Scientist: The target is flagellar protein FlbD from Micrococcales: MIVLTRLNHSRFAVNPDLIERVQAAPDTTITLVDGATFVVTESMNKVIEEITDFRARVLATAAVLSRADDPQEER

The starting nanobody, numbered sequentially along its chain: QVQLQESGGGLVQPGGSLRLSCAASGFTFGLYIFGWFRQAPGKEREFVAASNPRIRSTNYADSVKGRFTISTDNAKNTVYLQMNSLNSGDTAVYYCAAERSPLIILLDEEDYEYWGQGTQVTVSS

Co-folded model of the target and the binder:
């Protein structure tokens, strides 16, 4: 999940897979797959960076776990 | 009508464990987020953990991550907080909270409408 901040300064965590679109005009608006919308203080580029960083960390962690141990051998 | 009642607090030694329960009557669990907050003497109430059962997602404060686990039992209409490796910094009144769920987790107390009365957890040195 990524953490975003509404204009009233309250924070929420959202799964990026549930974000349908991100728009800026001029405030950044997040639209979820259920149609709910949130206006956030983060710029659109910052939201994109947070999503990218989250997905990059997931991939990096999976790669480390796959390579960290010896392959299983069956006898 | 939505009602929340915490239980399971008490006195525990450092390194010990407790499991808090929150009985949640009048809820459809798929429609609500559940959170735990705590308030130590002389401090502001702070976020501990939250669960959105609809999207099966949880979030934890950094100070409790790896030690505390939030869970739900829909059949019993109950929210739990399993607290392990307790230390003196965990001494506080613990509150259960609920709010109607969007597809997010709410991290701040201002966003929760429904609150329990609180249960005291004391970690003695």
């Amino acid at each position: 999940m990524i953490v975003l901040t509404r204009l009233n300064h309250s924070r929420f965590a959202v799964n990026p897979d549930l974000i349908e679109r991100v728009q800026a005009a001029p405030d950044t608006t997040i639209t979820l797959v259920d149609g709910a919308t949130f206006v956030v203080t983060e710029s659109m580029n910052k939201v994109i960076e947070e999503i990218t960083d989250f997905r990059a960390r997931v991939l990096a962690t999976a790669a480390v776990l796959s390579r960290a141990d010896d392959p299983q051998e069956e006898r | 009508q939505v009602q929340l009642q915490e239980s399971g607090g008490g006195l525990v030694q450092p390194g010990g464990s407790l499991r808090l329960s929150c009985a949640a009557s009048g809820f459809t669990f798929g429609l609500y987020i559940f959170g735990w907050f705590r308030q130590a003497p002389g401090k502001e109430r702070e976020f501990v953990a939250a669960s959105n059962p609809r999207i099966r997602s949880t979030n934890y404060a950094d100070s409790v991550k790896g030690r505390f686990t939030i869970s739900t039992d829909n059949a019993k209409n109950t929210v739990y907080l399993q607290m392990n490796s307790l230390n003196s910094g965990d001494t506080a009144v613990y509150y259960c909270a609920a709010e109607r769920s969007p597809l997010i987790i709410l991290l701040d107390e201002e966003d929760y409408e429904y609150w329990g009365q609180g249960t005291q957890v004391t970690v003695s040195s």

Colleague: Every structure and effect on binding here is a computational prediction, not a measurement.

Scientist: Suppose the nanobody carries I55S in CDR2 and I104Y in CDR3. Is it predicted to bind more poorly?

Colleague: Yes, more poorly, with no reliable placement on the target. Ile55 touches the target's Leu18, and Ile104 sits against its Phe12, Val14 and Phe38. Both mutations bring hydroxyls to greasy surfaces, so either could be responsible. The starting design stays as our template, the best so far.

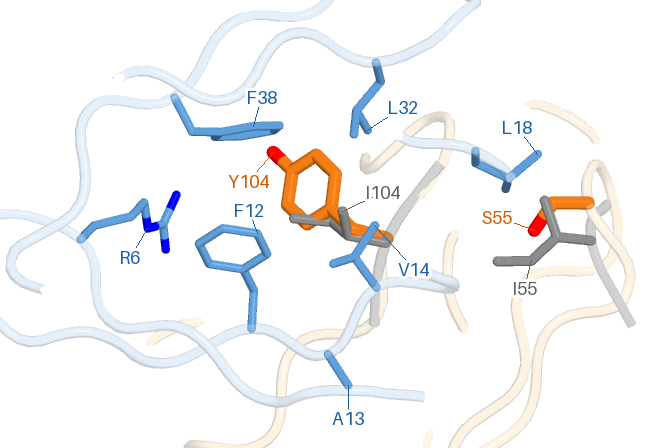
I104Y and I55S near the target's Phe12, Val14, Leu18 and Phe38, with old side chains gray, new ones orange and target residues blue. Here and below, any dashes link polar atoms that lie close in one sampled model; the description keeps to bonds found in a majority of the models.

Scientist: Do L106R and D108S, both in CDR3, improve predicted binding?

Colleague: No, they are a regression, and the pose becomes uncertain. Leu106 only grazes the target's Arg6, Arg11 and Phe12, while Asp108 forms a salt bridge with Arg11 and hydrogen-bonds to its backbone. Adding positive charge and removing negative charge probably suits this basic patch poorly.

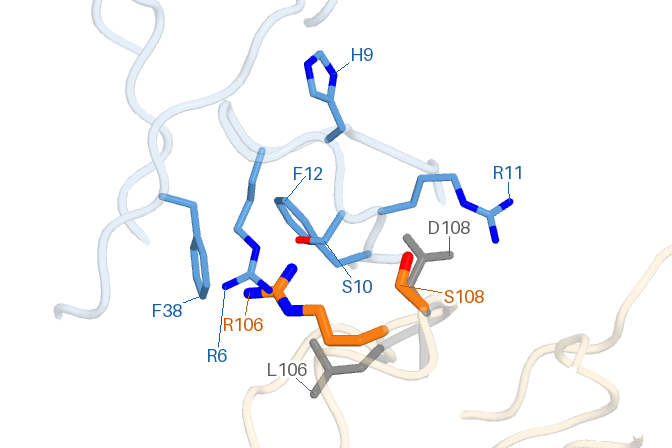
D108S and L106R, laid onto the template's pose, near the target's Arg6, Ser10 and Arg11.

Scientist: Does L103I weaken the modelled hold?

Colleague: Yes, it weakens, and no dependable pose emerges. Leu103 in CDR3 rests against the target's Leu18, Leu32 and Asp34. Isoleucine is similarly hydrophobic but branches nearer the backbone, so shape seems to matter here.

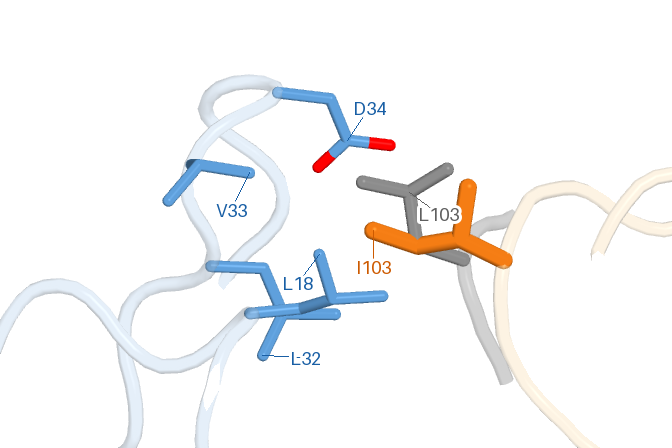
L103I beside the target's Leu18, Leu32 and Asp34.

Scientist: Is I104F with D108Y an improvement or a regression over the template?

Colleague: A predicted regression, without a settled pose. Phenylalanine may crowd the target's Phe12, Val14 and Phe38, where isoleucine fits, and tyrosine cannot keep the salt bridge to its Arg11. This round cannot separate the two effects.

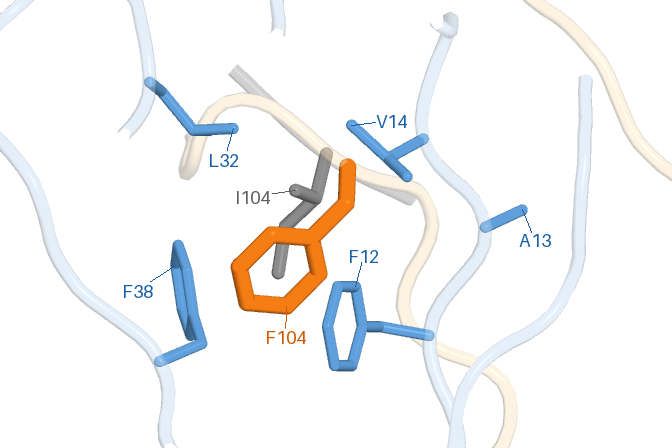
I104F, laid onto the template's pose, near the target's Phe12, Val14 and Phe38.

Scientist: With P102W and D108E in CDR3, would we expect a poorer binder?

Colleague: Yes, a poorer one, with its position in doubt. Pro102 has no lasting target contact, but tryptophan adds bulk and could reshape the loop. Glutamate keeps Asp108's charge, though it may be too long for the same bonds to the target's Arg11.

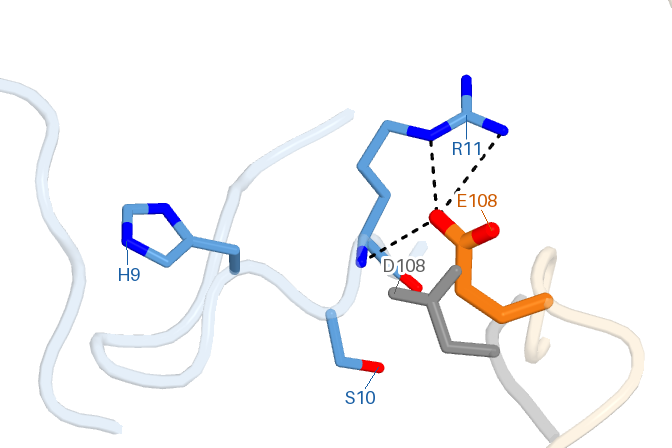
D108E beside the target's His9, Ser10 and Arg11.

Scientist: Do T58Y and N59G in CDR2 improve the computed binding?

Colleague: No, it regresses, and the placement is unreliable. Thr58 merely brushes the target's Met1, and Asn59 its Ala13. Such faint contacts don't explain the result.

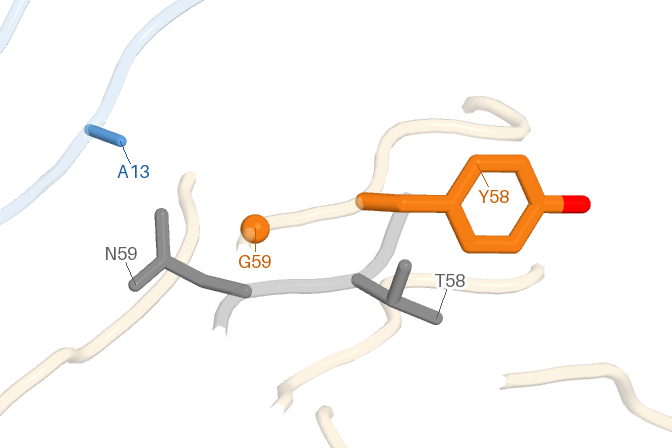
T58Y and N59G near the target's Ala13.

Scientist: Do E99D and P102R in CDR3 reduce the predicted hold?

Colleague: No, it becomes far firmer, and this is the new template. Neither original residue keeps steady contact with the target, nor does Asp99, but Arg102 forms a salt bridge with the target's Asp34. That charge pairing is a plausible cause, although E99D could contribute through loop shape.

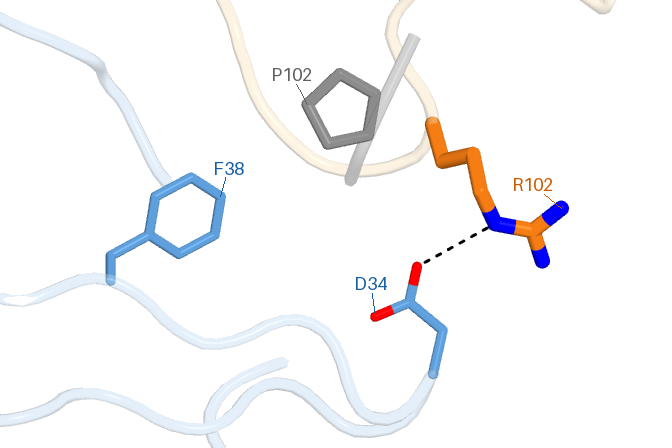
P102R near the target's Asp34 and Phe38.

Scientist: How does P53S in CDR2 compare with that template?

Colleague: It is a predicted regression, so Pro53 stays. Neither proline nor serine engages the target here, leaving the drop unexplained by contacts.

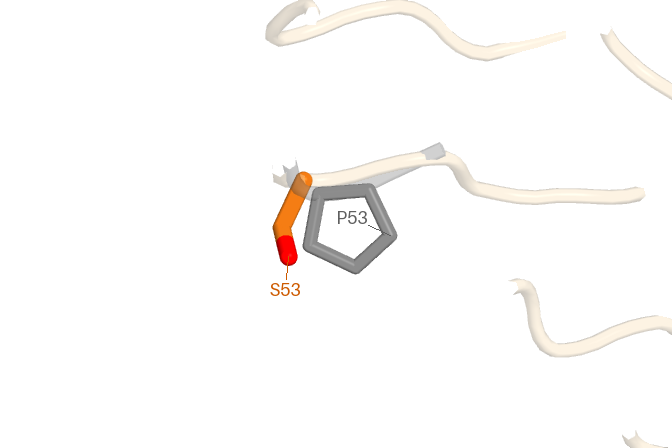
P53S, with no target residue close enough to draw.

Scientist: Suppose T58S and N59D are present. Is binding expected to be poorer?

Colleague: Yes, poorer. Ser58 loses threonine's faint touch on the target's Met1, while Asp59 still skims its Ala13. The binder's Ile55 and Ser57 also lose contact with the target's Leu18 and Met1, respectively. The binder's Glu110 gains contact with the target's Ser10, but that apparently doesn't offset a looser CDR2.

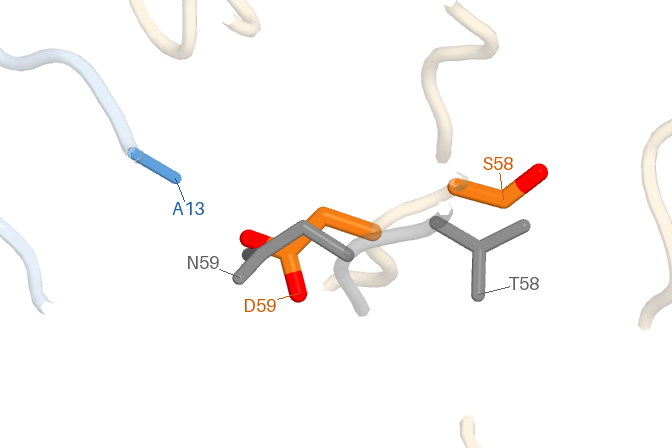
N59D and T58S near the target's Ala13.

Scientist: Does P53S together with L106N represent an improvement?

Colleague: Yes, a predicted improvement, and both enter the template. Ser53 still makes no steady contact, but Asn106 hydrogen-bonds to the target's Arg6, which leucine only grazed. The binder's Leu107 also gains contact with the target's Ala13, and Glu110 with its Ser10. Since P53S alone does worse, the gain points to L106N, whose amide offers arginine a polar partner.

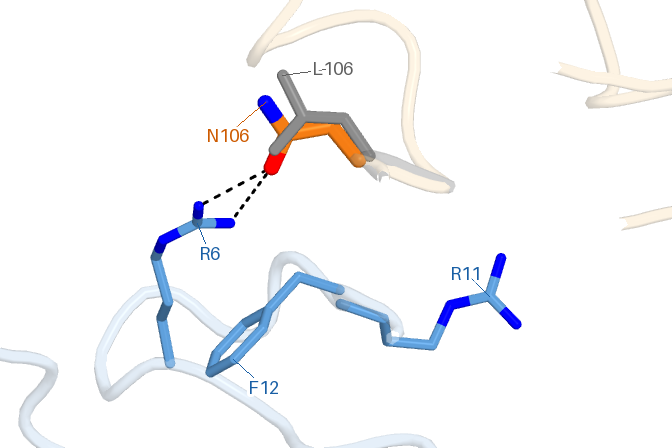
L106N beside the target's Arg6, Arg11 and Phe12.

Scientist: Does N106I loosen the modelled grip?

Colleague: Yes, greatly, and the pose is no longer trustworthy. Isoleucine cannot make asparagine's hydrogen bond to the target's Arg6. Earlier templates hold their pose with leucine here, so isoleucine's branching near the backbone may add to the damage.

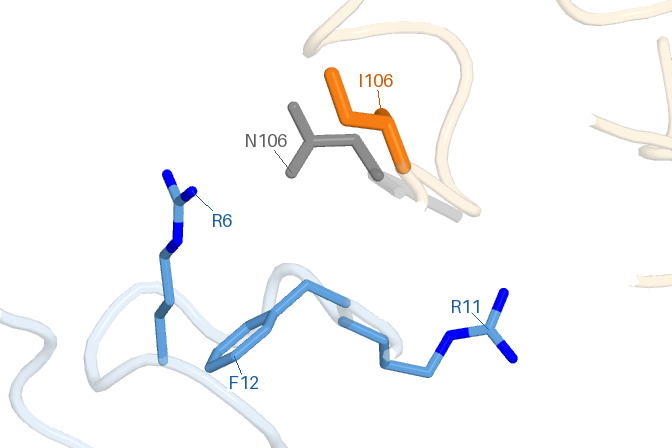
N106I beside the target's Arg6, Arg11 and Phe12.

Scientist: Is R102W with D108N an improvement or a regression?

Colleague: A large predicted regression, with no convincing pose. Arg102 pairs with the target's Asp34, and Asp108 with its Arg11. Both replacements are neutral, so neither salt bridge can survive, though their separate costs are unknown.

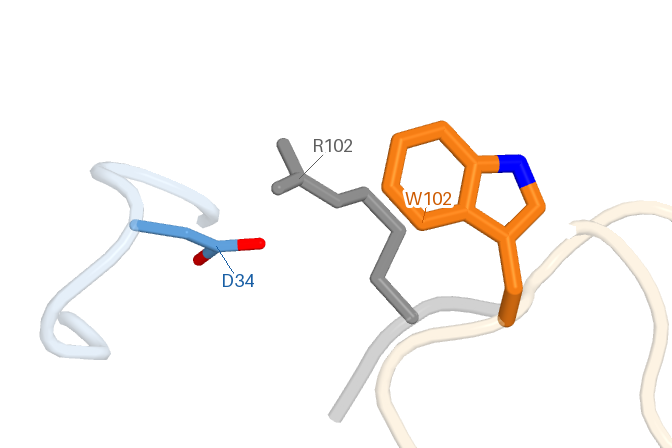
R102W, laid onto the template's pose, near the target's Asp34.

Scientist: Would I105P in CDR3 make a poorer binder?

Colleague: Yes, far poorer in the prediction, which finds no reliable pose. Ile105 lies against the target's Met1 and makes a backbone-to-backbone hydrogen bond with its Ala13. Proline has no amide hydrogen and restricts the backbone, which likely disrupts pairing with that target strand.

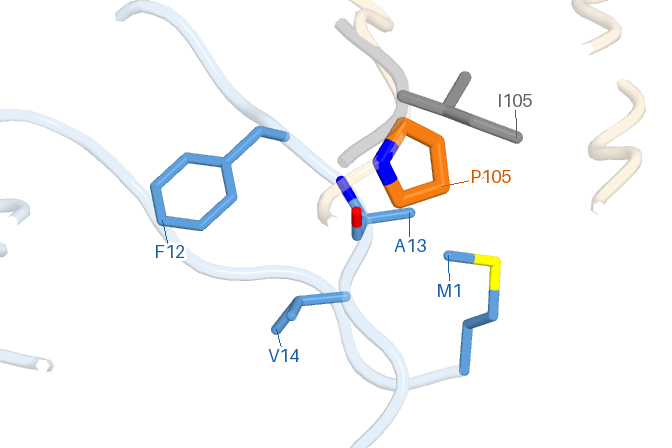
I105P, laid onto the template's pose, near the target's Met1 and Ala13.

Scientist: Do L107Q and E110F in CDR3 improve expected binding?

Colleague: No, they are a large regression, leaving the placement uncertain. Leu107 nestles against the target's Val3, Arg11, Phe12 and Ala13, and pairs with Arg11's backbone. Glu110 touches the target's Ser10 and hydrogen-bonds to its Asn8. A polar side chain at the greasy site and a greasy one at the polar site could each hurt.

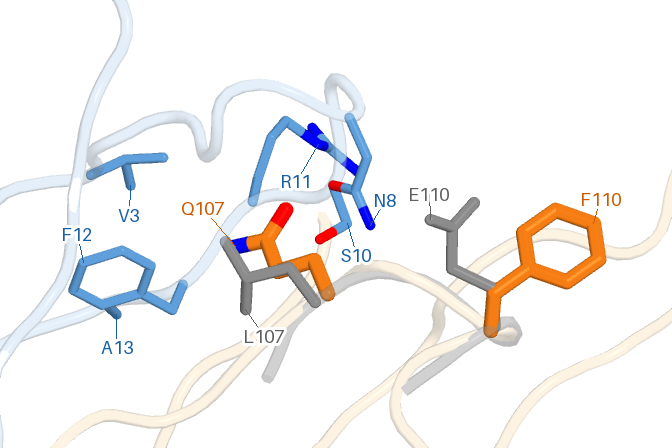
L107Q and E110F, laid onto the template's pose, near the target's Val3, Asn8, Ser10 and Phe12.

Scientist: Do L103M and I105L reduce the computed hold?

Colleague: Yes, it is reduced, though the pose survives. Leu105 keeps isoleucine's contact with the target's Met1 and the backbone bond to its Ala13. Met103 still meets the target's Leu32 and Asp34 but loses Leu18. That gap may explain the decline, although I105L cannot be ruled out.

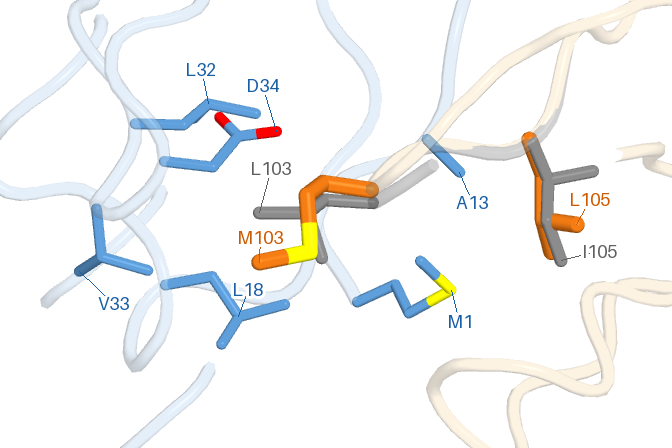
L103M and I105L near the target's Met1, Ala13, Leu18, Leu32 and Asp34.

Scientist: Is I33T in CDR1 an improvement or a regression over the template?

Colleague: A predicted improvement, so it is kept. Neither isoleucine nor threonine makes steady contact with the target. The smaller, more polar side chain may help indirectly, but the contacts offer no explanation.

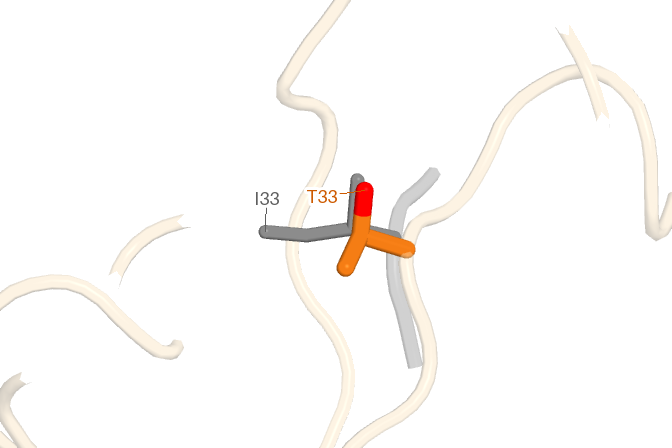
I33T, with no target residue near enough to show.

Scientist: Which design is best overall?

Colleague: That last one, carrying I33T, P53S, E99D, P102R and L106N. It has a confident modelled interface and is predicted to bind far better than the start: QVQLQESGGGLVQPGGSLRLSCAASGFTFGLYTFGWFRQAPGKEREFVAASNSRIRSTNYADSVKGRFTISTDNAKNTVYLQMNSLNSGDTAVYYCAADRSRLIINLDEEDYEYWGQGTQVTVSS

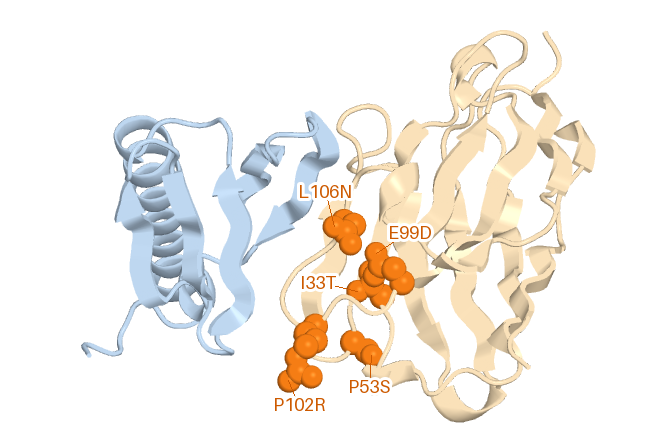
The final complex, with the target pale blue, the binder pale orange and side chains that differ from the start as orange spheres.

Scientist: What does this target want from a binder?

Colleague: The predictions favor a CDR3 that runs along the target's strand, with the backbones of Ile105 and Leu107 bonded to the target's Ala13 and Arg11. They favor well-fitted aliphatic side chains: Leu103 against the target's Leu18 and Leu32, Ile104 against its Phe12, Val14 and Phe38, Ile105 against its Met1, and Leu107 against its Val3 and Phe12.

Around that core, they favor complementary polar groups: Arg102 for the target's Asp34, Asn106 and Asp111 for its Arg6, Asp108 for its Arg11, and Glu110 beside its Ser10. Thr33 is preferred to isoleucine, for reasons the contacts don't reveal.

They argue against isoleucine at binder positions 103 and 106 and proline at 105. Aromatics at 104, tryptophan at 102, glutamine at 107 and replacements of Asp108 also look unfavorable, though each appears only alongside another mutation.